# Side-chain changes in a minibinder against an integrase core domain

The target was an integrase core domain protein from Prevotellaceae.

Target sequence: MLIPPIPNRVSIEQRPEDASGQTMGDWEMDTIVGKDGKGAIVTLVEKKSSFMLMEKLDTGKQAVPLAHTVVNLLKELPVPIRTITTDNGSEFAAHEIIARELGTVVYFAHPYCSWEKGV

Starting binder sequence: MSVRELKRKMKELTGEELDMVTDAFVEILKKSIIANFANTIKQFKEVMEKGAKPKAVELLNKLL

Modelled complex:
Amino acid sequence: MLIPPIPNRVSIEQRPEDASGQTMGDWEMDTIVGKDGKGAIVTLVEKKSSFMLMEKLDTGKQAVPLAHTVVNLLKELPVPIRTITTDNGSEFAAHEIIARELGTVVYFAHPYCSWEKGV
Amino acid sequence: MSVRELKRKMKELTGEELDMVTDAFVEILKKSIIANFANTIKQFKEVMEKGAKPKAVELLNKLL
């Protein structure tokens, strides 16, 4: 099986089974690109409350700038961050920055199984 | 409207439209937070004017 381009990824199979939105602290992370291929944003949704954050990605889907944007969105909020789940997009390759700065773990859906994210 | 449905609609936008909607969302969220803080302060002042928090009063009574 091919090794994905994301170093040290943590599979969703290692995520706590109760990370289903029953309590605060479980987030979904995603990116949205304009239909014309221009513009990119990151979204973060807290699964229990459906509380949503979004921010523009000024440098597009580059992994390190995205990681810093995510940290800045969540670092100062008084909300729990237990898990963050995302797909295997290469823009998430800097997930270890997010995990370190927020004291969390970023979990990756199985390859070609993006429906595992939930939201 | 659900978050899932909102995301689906946002994927139908051009990059320019996406940027404008995102900026508007961020601004509205900031204004909503400020408005809720003002309301929270109003409610807190009403509680303080009517007396100390029950737990704080309970602790004080144990000391006296």
């Amino acid at each position: 099986m091919l090794i994905p381009p994301i170093p040290n990824r943590v599979s969703i199979e290692q995520r706590p089974e109760d990370a289903s939105g029953q309590t605060m602290g479980d987030w979904e992370m995603d990116t949205i690109v304009g239909k014309d291929g221009k513009g990119a944003i990151v979204t973060l949704v807290e699964k229990k409350s459906s509380f949503m954050l979004m921010e523009k990605l000024d440098t597009g889907k580059q992994a390190v700038p995205l990681a810093h944007t995510v940290v800045n969105l969540l670092k100062e909020l008084p909300v729990p961050i237990r898990t963050i789940t995302t797909d295997n997009g290469s823009e998430f390759a800097a997930h270890e920055i997010i995990a370190r700065e927020l004291g969390t773990v970023v979990y990756f859906a199985h390859p070609y199984c993006s429906w595992e994210k939930g939201v | 409207m659900s978050v899932r449905e909102l995301k689906r609609k946002m994927k139908e936008l051009t990059g320019e439209e996406l940027d404008m909607v995102t900026d508007a969302f961020v601004e509205i969220l900031k204004k909503s937070i400020i408005a809720n803080f003002a309301n929270t302060i109003k409610q807190f002042k009403e509680v303080m004017e009517k007396g100390a928090k029950p737990k704080a009063v309970e602790l004080l009574n144990k000391l006296l």

All structures and outcomes here were computed, and none was measured in an experiment.

## Helices 1 and 2 and the loops

In the first step, F25Y, I34E and K42E together appeared neutral for predicted binding, and the starting design remained the baseline. Y25 kept the ring's contacts with target M52 and M54 and added a hydrogen bond to the M52 backbone, without evident net benefit. Neither glutamate engaged the target steadily.

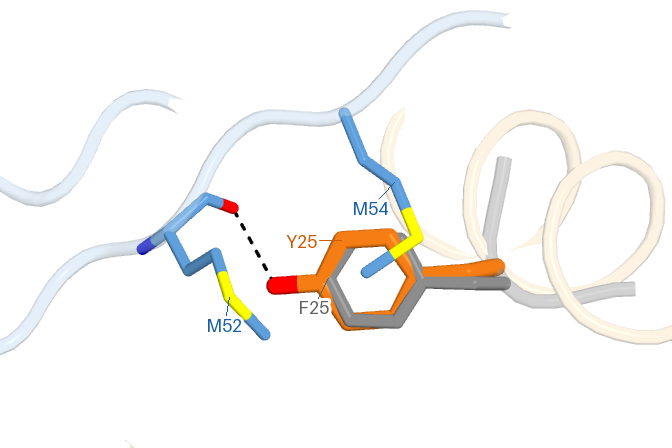
F25Y beside target M52 and M54, with the old side chain gray, the new one orange and target residues blue. Each close-up shows one of several predicted models, with close polar atoms joined by dashes; the text counts only contacts that most of the models share.

Variant K11R/L13F/L18F lost predicted affinity and was discarded. Binder L18 had rested against target I32, V33 and I41, and L13 had formed a backbone hydrogen bond with target K35. Bulkier rings may have fitted poorly, but the variant could not be placed reliably.

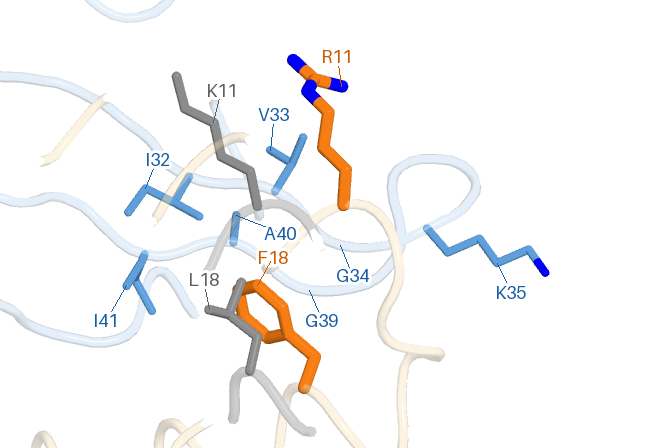
L18F and K11R near target I32, V33, K35 and I41.

There was reason to expect that D19Q, T22F and F25Y weakened binding, so the baseline stood. No dependable binding mode emerged. Binder T22 had sat among target I41, M54, E55 and K56, possibly too tight a space for phenylalanine, although removing the D19 charge beside target K56 might also have mattered.

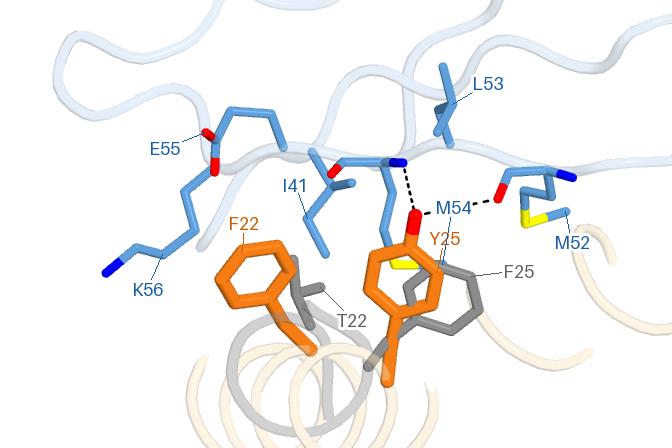
T22F and F25Y near target I41, M52, M54 and K56.

Computationally, E12K, S32E and A38P appeared to leave binding unchanged, and they were not kept. Binder position 12 only grazed target K35 with either charge, and the other two sites made no consistent contact.

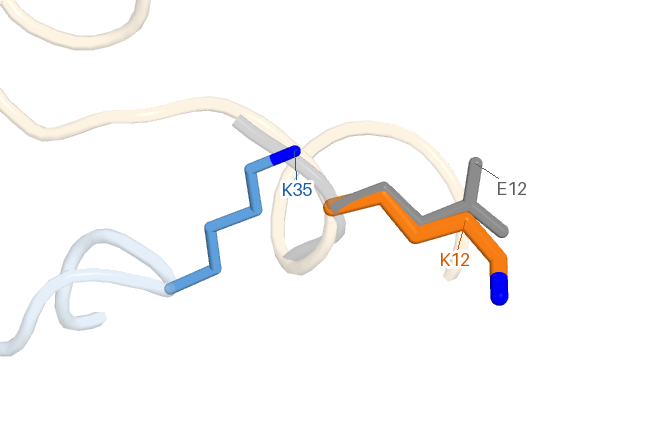
E12K beside target K35.

Variant L6A/T14A/L29M showed a large loss in predicted affinity and was dropped. Its placement was uncertain. The alanines shortened binder T14, which had lain against target K35 and D36, and L6, which had brushed target M52, while L29M altered the side chain facing target F51. Any of these could have contributed.

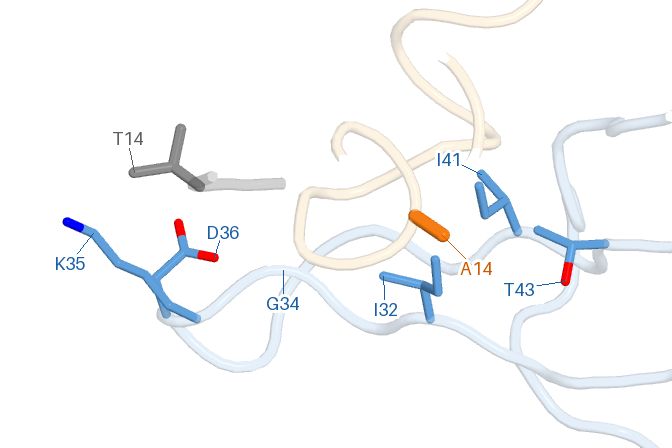
T14A, laid onto the baseline pose, near target K35 and D36.

K7M, E12S and L13H were expected to make binding much weaker and were rejected. Binder K7 had leaned on target I32 and M52, and L13 had bonded to target K35 through its backbone. Without a trustworthy model of the complex, the cause remained unresolved.

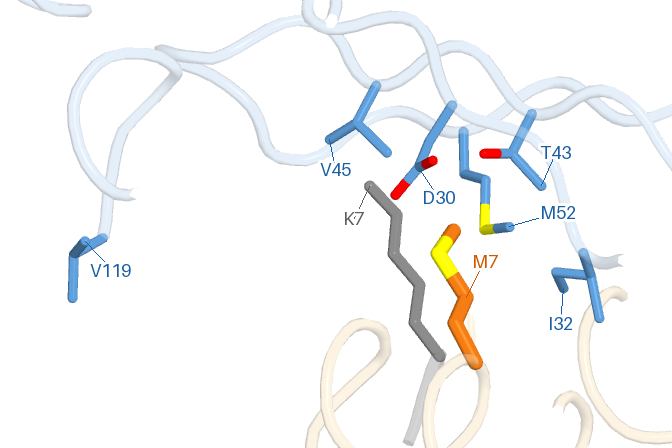
K7M near target D30, I32, T43 and M52.

## Helices 1 and 2 along the target strands

In the predictions, D19L with F44L appeared to boost binding, and this variant became the baseline. Binder D19 had contacted target K56, whereas L19 reached G39 as well. Leucine plausibly suited the aliphatic stretch of the lysine, but its effect was not separated from that of L44, which had no steady target contact at this stage.

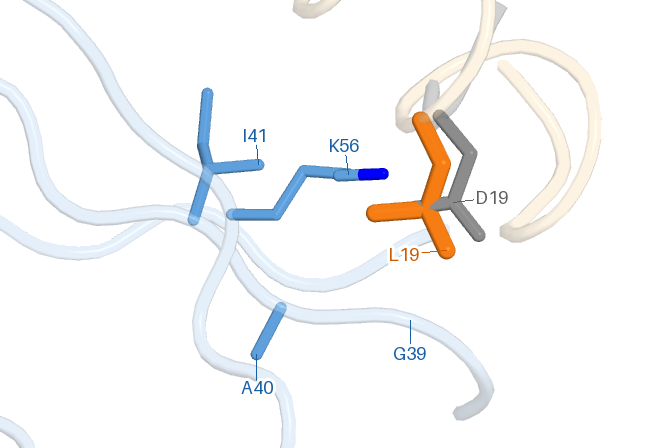
D19L beside target G39 and K56.

Variant V3P/F25Y/I33R gained predicted affinity, and all three mutations were carried forward. Proline, often tolerated at the start of a helix, preserved contact with target V45 and S50. Y25 again bonded to the target M52 backbone, while R33 found no stable partner. Elsewhere, binder K11 met target I32, binder F37 met target S50 and M52, and binder D23 no longer lay near the like charge of target E55. The gain may therefore have reflected a broader adjustment of fit.

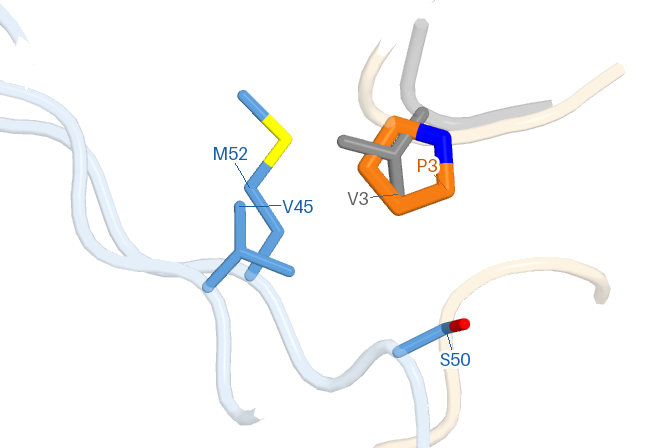
V3P near target V45, S50 and M52.

There was reason to expect stronger binding from E12F, E17Q and M48A, which entered the baseline. The contacts did not explain this: F12, like the glutamate before it, only skimmed target K35, and the other two positions made no steady contact.

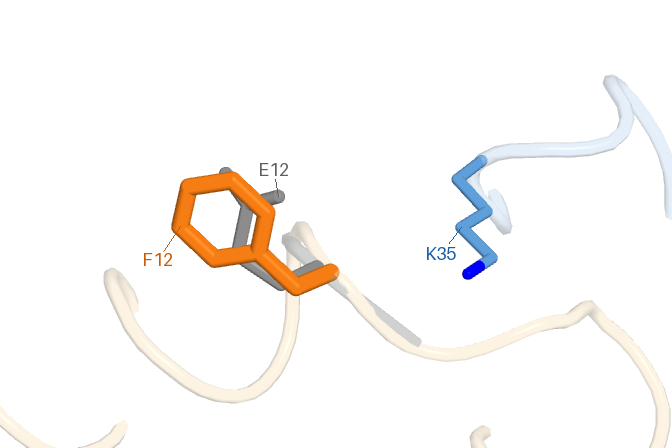
E12F beside target K35.

As modelled, P3V, K7M and F37G appeared to compromise binding and were set aside. In this baseline, binder K7 formed a salt bridge with target D30 and lay along I32, T43 and M52. Methionine retained only the last two contacts, suggesting that the site favored a charged tip on a long nonpolar stem. However, G37 also gave up a contact with target M52, while V3 gained one.

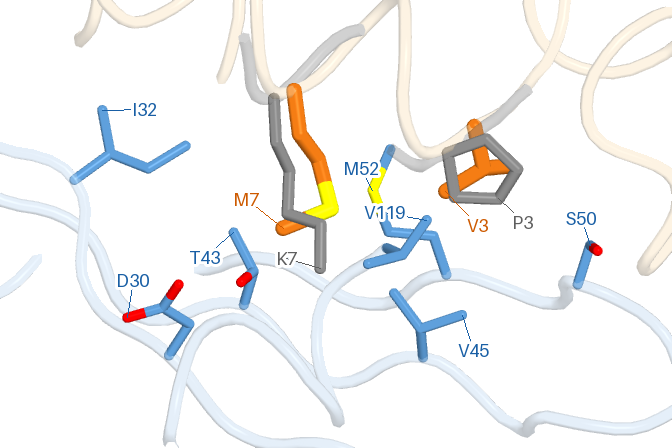
K7M and P3V near target D30, I32, T43, V45, S50 and M52.

Variant L18H/L19Q/L29I had lower predicted affinity and was not retained. H18 lost target V33, and Q19 lost target G39 despite forming a hydrogen bond to K56, while I29 still touched target F51. Binder M10, T22 and D23 each shed a contact too, consistent with polar replacements loosening a hydrophobic patch.

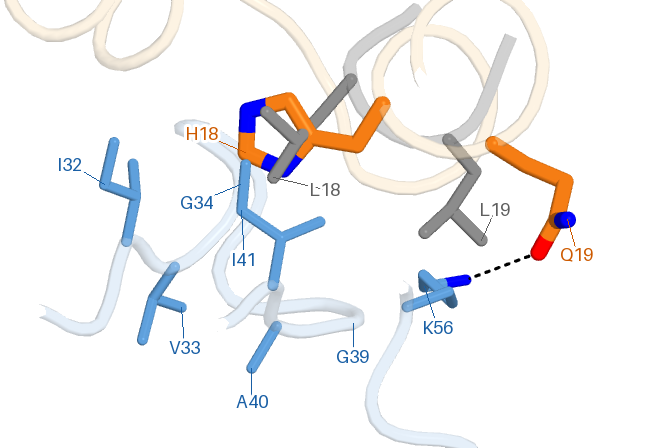
L18H and L19Q near target I32, V33, G39, I41 and K56.

Much weaker binding was expected from L6H, F12M and L19I, so the baseline was unchanged. All three positions kept their target partners, leaving the size of the loss unexplained. Possible contributors were a polar histidine against target M52, a β-branched isoleucine within a helix, and renewed proximity between binder D23 and target E55.

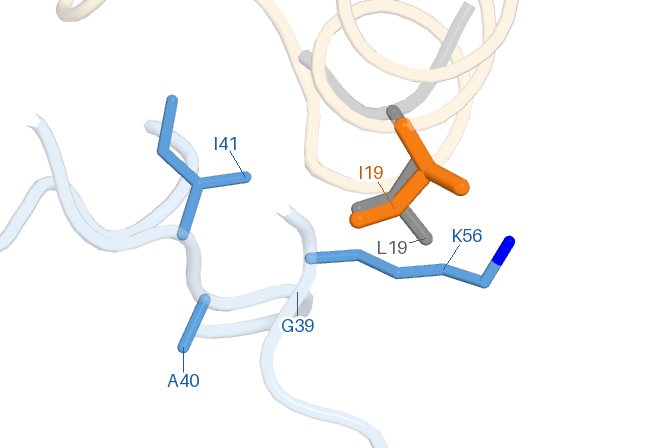
L19I beside target G39 and K56.

## The surface around target F51 and the flanking contacts

By prediction, L29F, F37G and K42E appeared to boost binding greatly, and the variant became the baseline. Binder L29 had touched only target F51, whereas the larger F29 also reached L53. Binder T14, V26 and R33 gained contacts with target D36, M54 and L77, respectively, although binder positions 25 and 37 stopped packing against target M52. E42 had no steady partner. Fuller coverage of a hydrophobic surface was a plausible explanation, but no step isolated L29F.

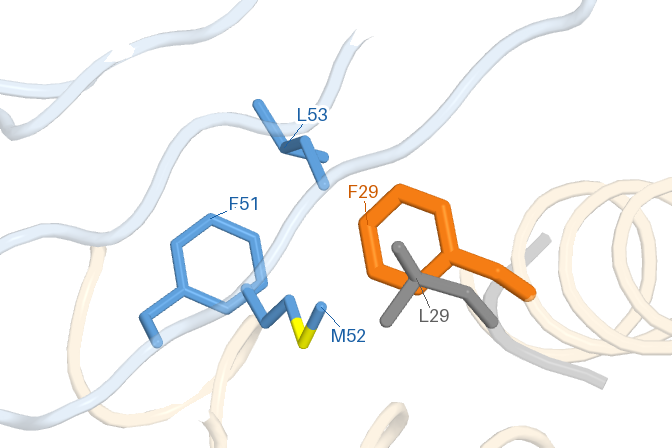
L29F beside target F51, M52 and L53.

Variant L13E/G15L/V26A suffered a large loss in computed affinity and was discarded. No reliable pose was obtained. The backbones of binder L13 and G15 had bonded to target K35 and D36, and replacing glycine may have crowded that close approach. V26A also trimmed a side chain that had touched target M54.

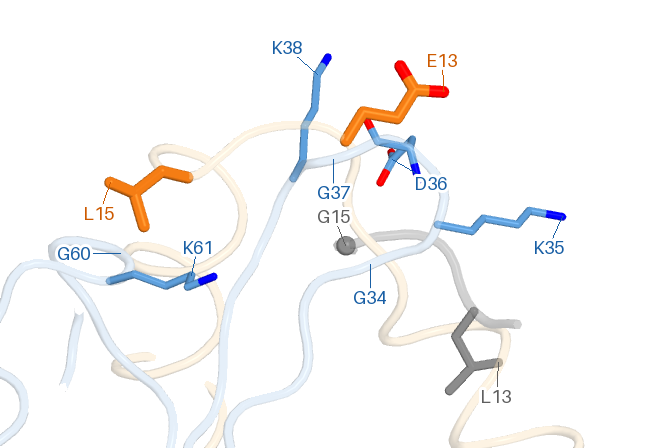
G15L and L13E, laid onto the baseline pose, near target K35 and D36.

There was reason to expect that L18Y, F29N and E49R made binding far weaker, and none was kept. The variant's position on the target was uncertain. Polar groups had entered two hydrophobic sites, one facing target I32, V33 and I41 and the other F51 and L53. These probably mattered more than the charge reversal at binder E49, which had scarcely reached target S50.

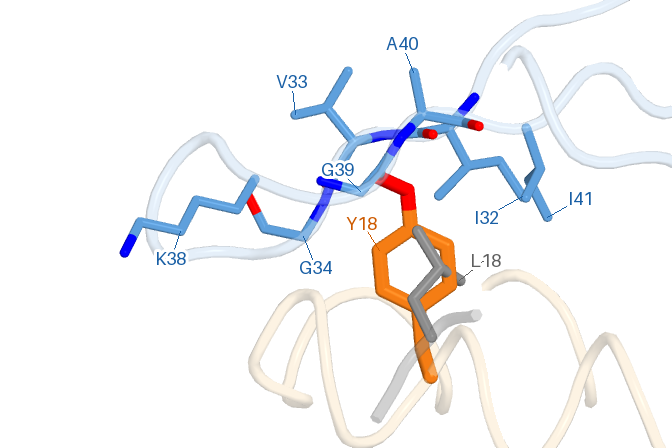
L18Y near target I32, V33 and I41.

## Helix 3 and its neighbors

In the calculations, R4Y, L19R and L44T appeared to compromise binding, and the baseline held. Binder L44 by then nestled against target F51, L77 and P78, but the smaller, more polar threonine reached only F51. Nearby, binder I41 lost target F51 and binder K45 lost its hydrogen bond to target S49, suggesting a looser helix 3. R19 also put a positive residue beside target K56, and Y4 lacked the arginine's faint contacts.

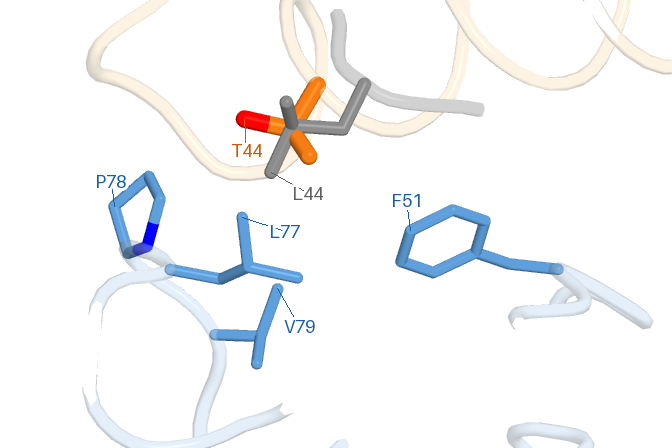
L44T near target F51, L77 and P78.

Variant Y25L/N39F/K45E showed a large drop in predicted affinity and was rejected. L25 still touched target M54 but had no hydroxyl to bond with the M52 backbone. E45 lost the lysine's packing against target S49 and F51 and its hydrogen bond to the S49 backbone. Either change could have been costly, whereas position 39 lost only a marginal contact with target P78.

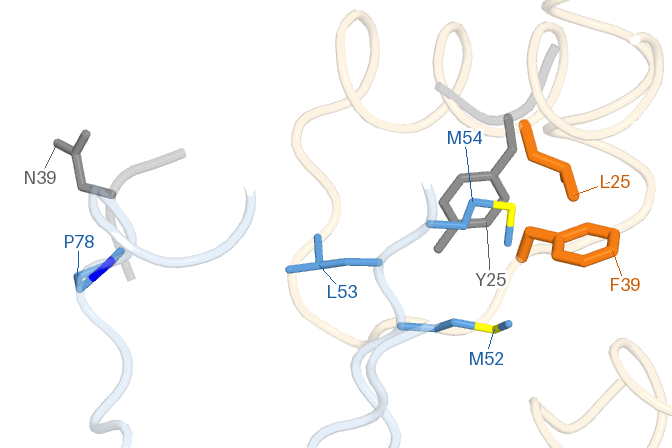
Y25L and N39F with target M52, M54 and P78.

N39D and I41F were expected to make binding neither stronger nor weaker and were not adopted. Binder F41 met the same target residues as isoleucine had (M24, E46, F51, V79 and P80), suggesting room for either hydrophobe. D39 remained at the fringe of target P78, and binder K45 lost its hydrogen bond to target S49.

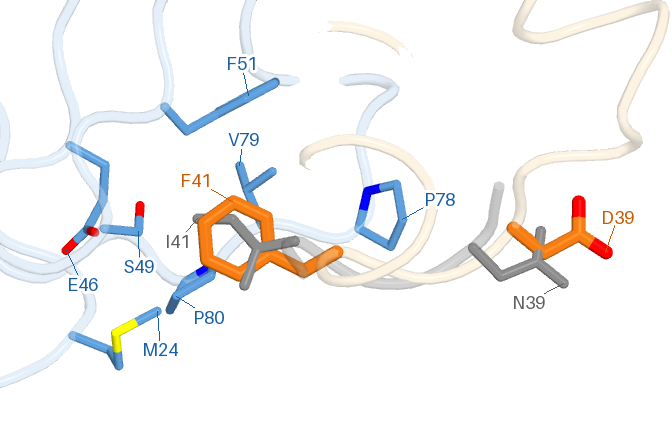
I41F and N39D near target M24, E46, F51, P78, V79 and P80.

## The interface as a whole

The best design arose at the L29F/F37G/K42E step and also carried V3P, E12F, E17Q, D19L, F25Y, I33R, F44L and M48A. It was predicted to bind far better than the starting design, with a confidently modelled interface.

Final binder sequence: MSPRELKRKMKFLTGEQLLMVTDAYVEIFKKSRIANGANTIEQLKEVAEKGAKPKAVELLNKLL

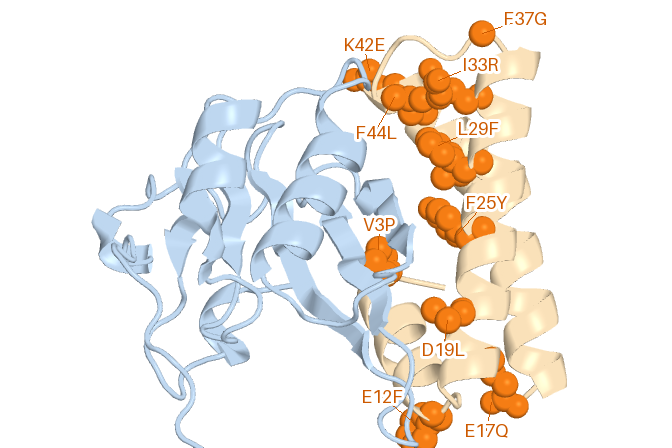
The final complex, with the target pale blue, the binder pale orange and side chains that differ from the start as orange spheres.

The predictions favored a hydrophobic binder face spread across the target strands, although preferences at single positions were inferred from combined mutations. Binder L18 and the compact T22 shared target I41, L19 lay along target K56, and M10 and V26 covered target M54. Around target F51, the favored arrangement was an aromatic residue at binder position 29, isoleucine or phenylalanine at 41, leucine at 44 and lysine at 45.

Polar contacts completed this face. Binder K7 and D23 paired with target D30 and K56, Y25 bonded to the target M52 backbone, and the binder backbone at L13 and G15 held target K35 and D36. The predictions disfavored variants that put polar residues at binder positions 18, 19, 29 or 44, added bulk at 15, 18 or 22, or replaced L6, L13 or T14. They likewise disfavored those that removed the ring at 25 or the lysine at 7 or 45.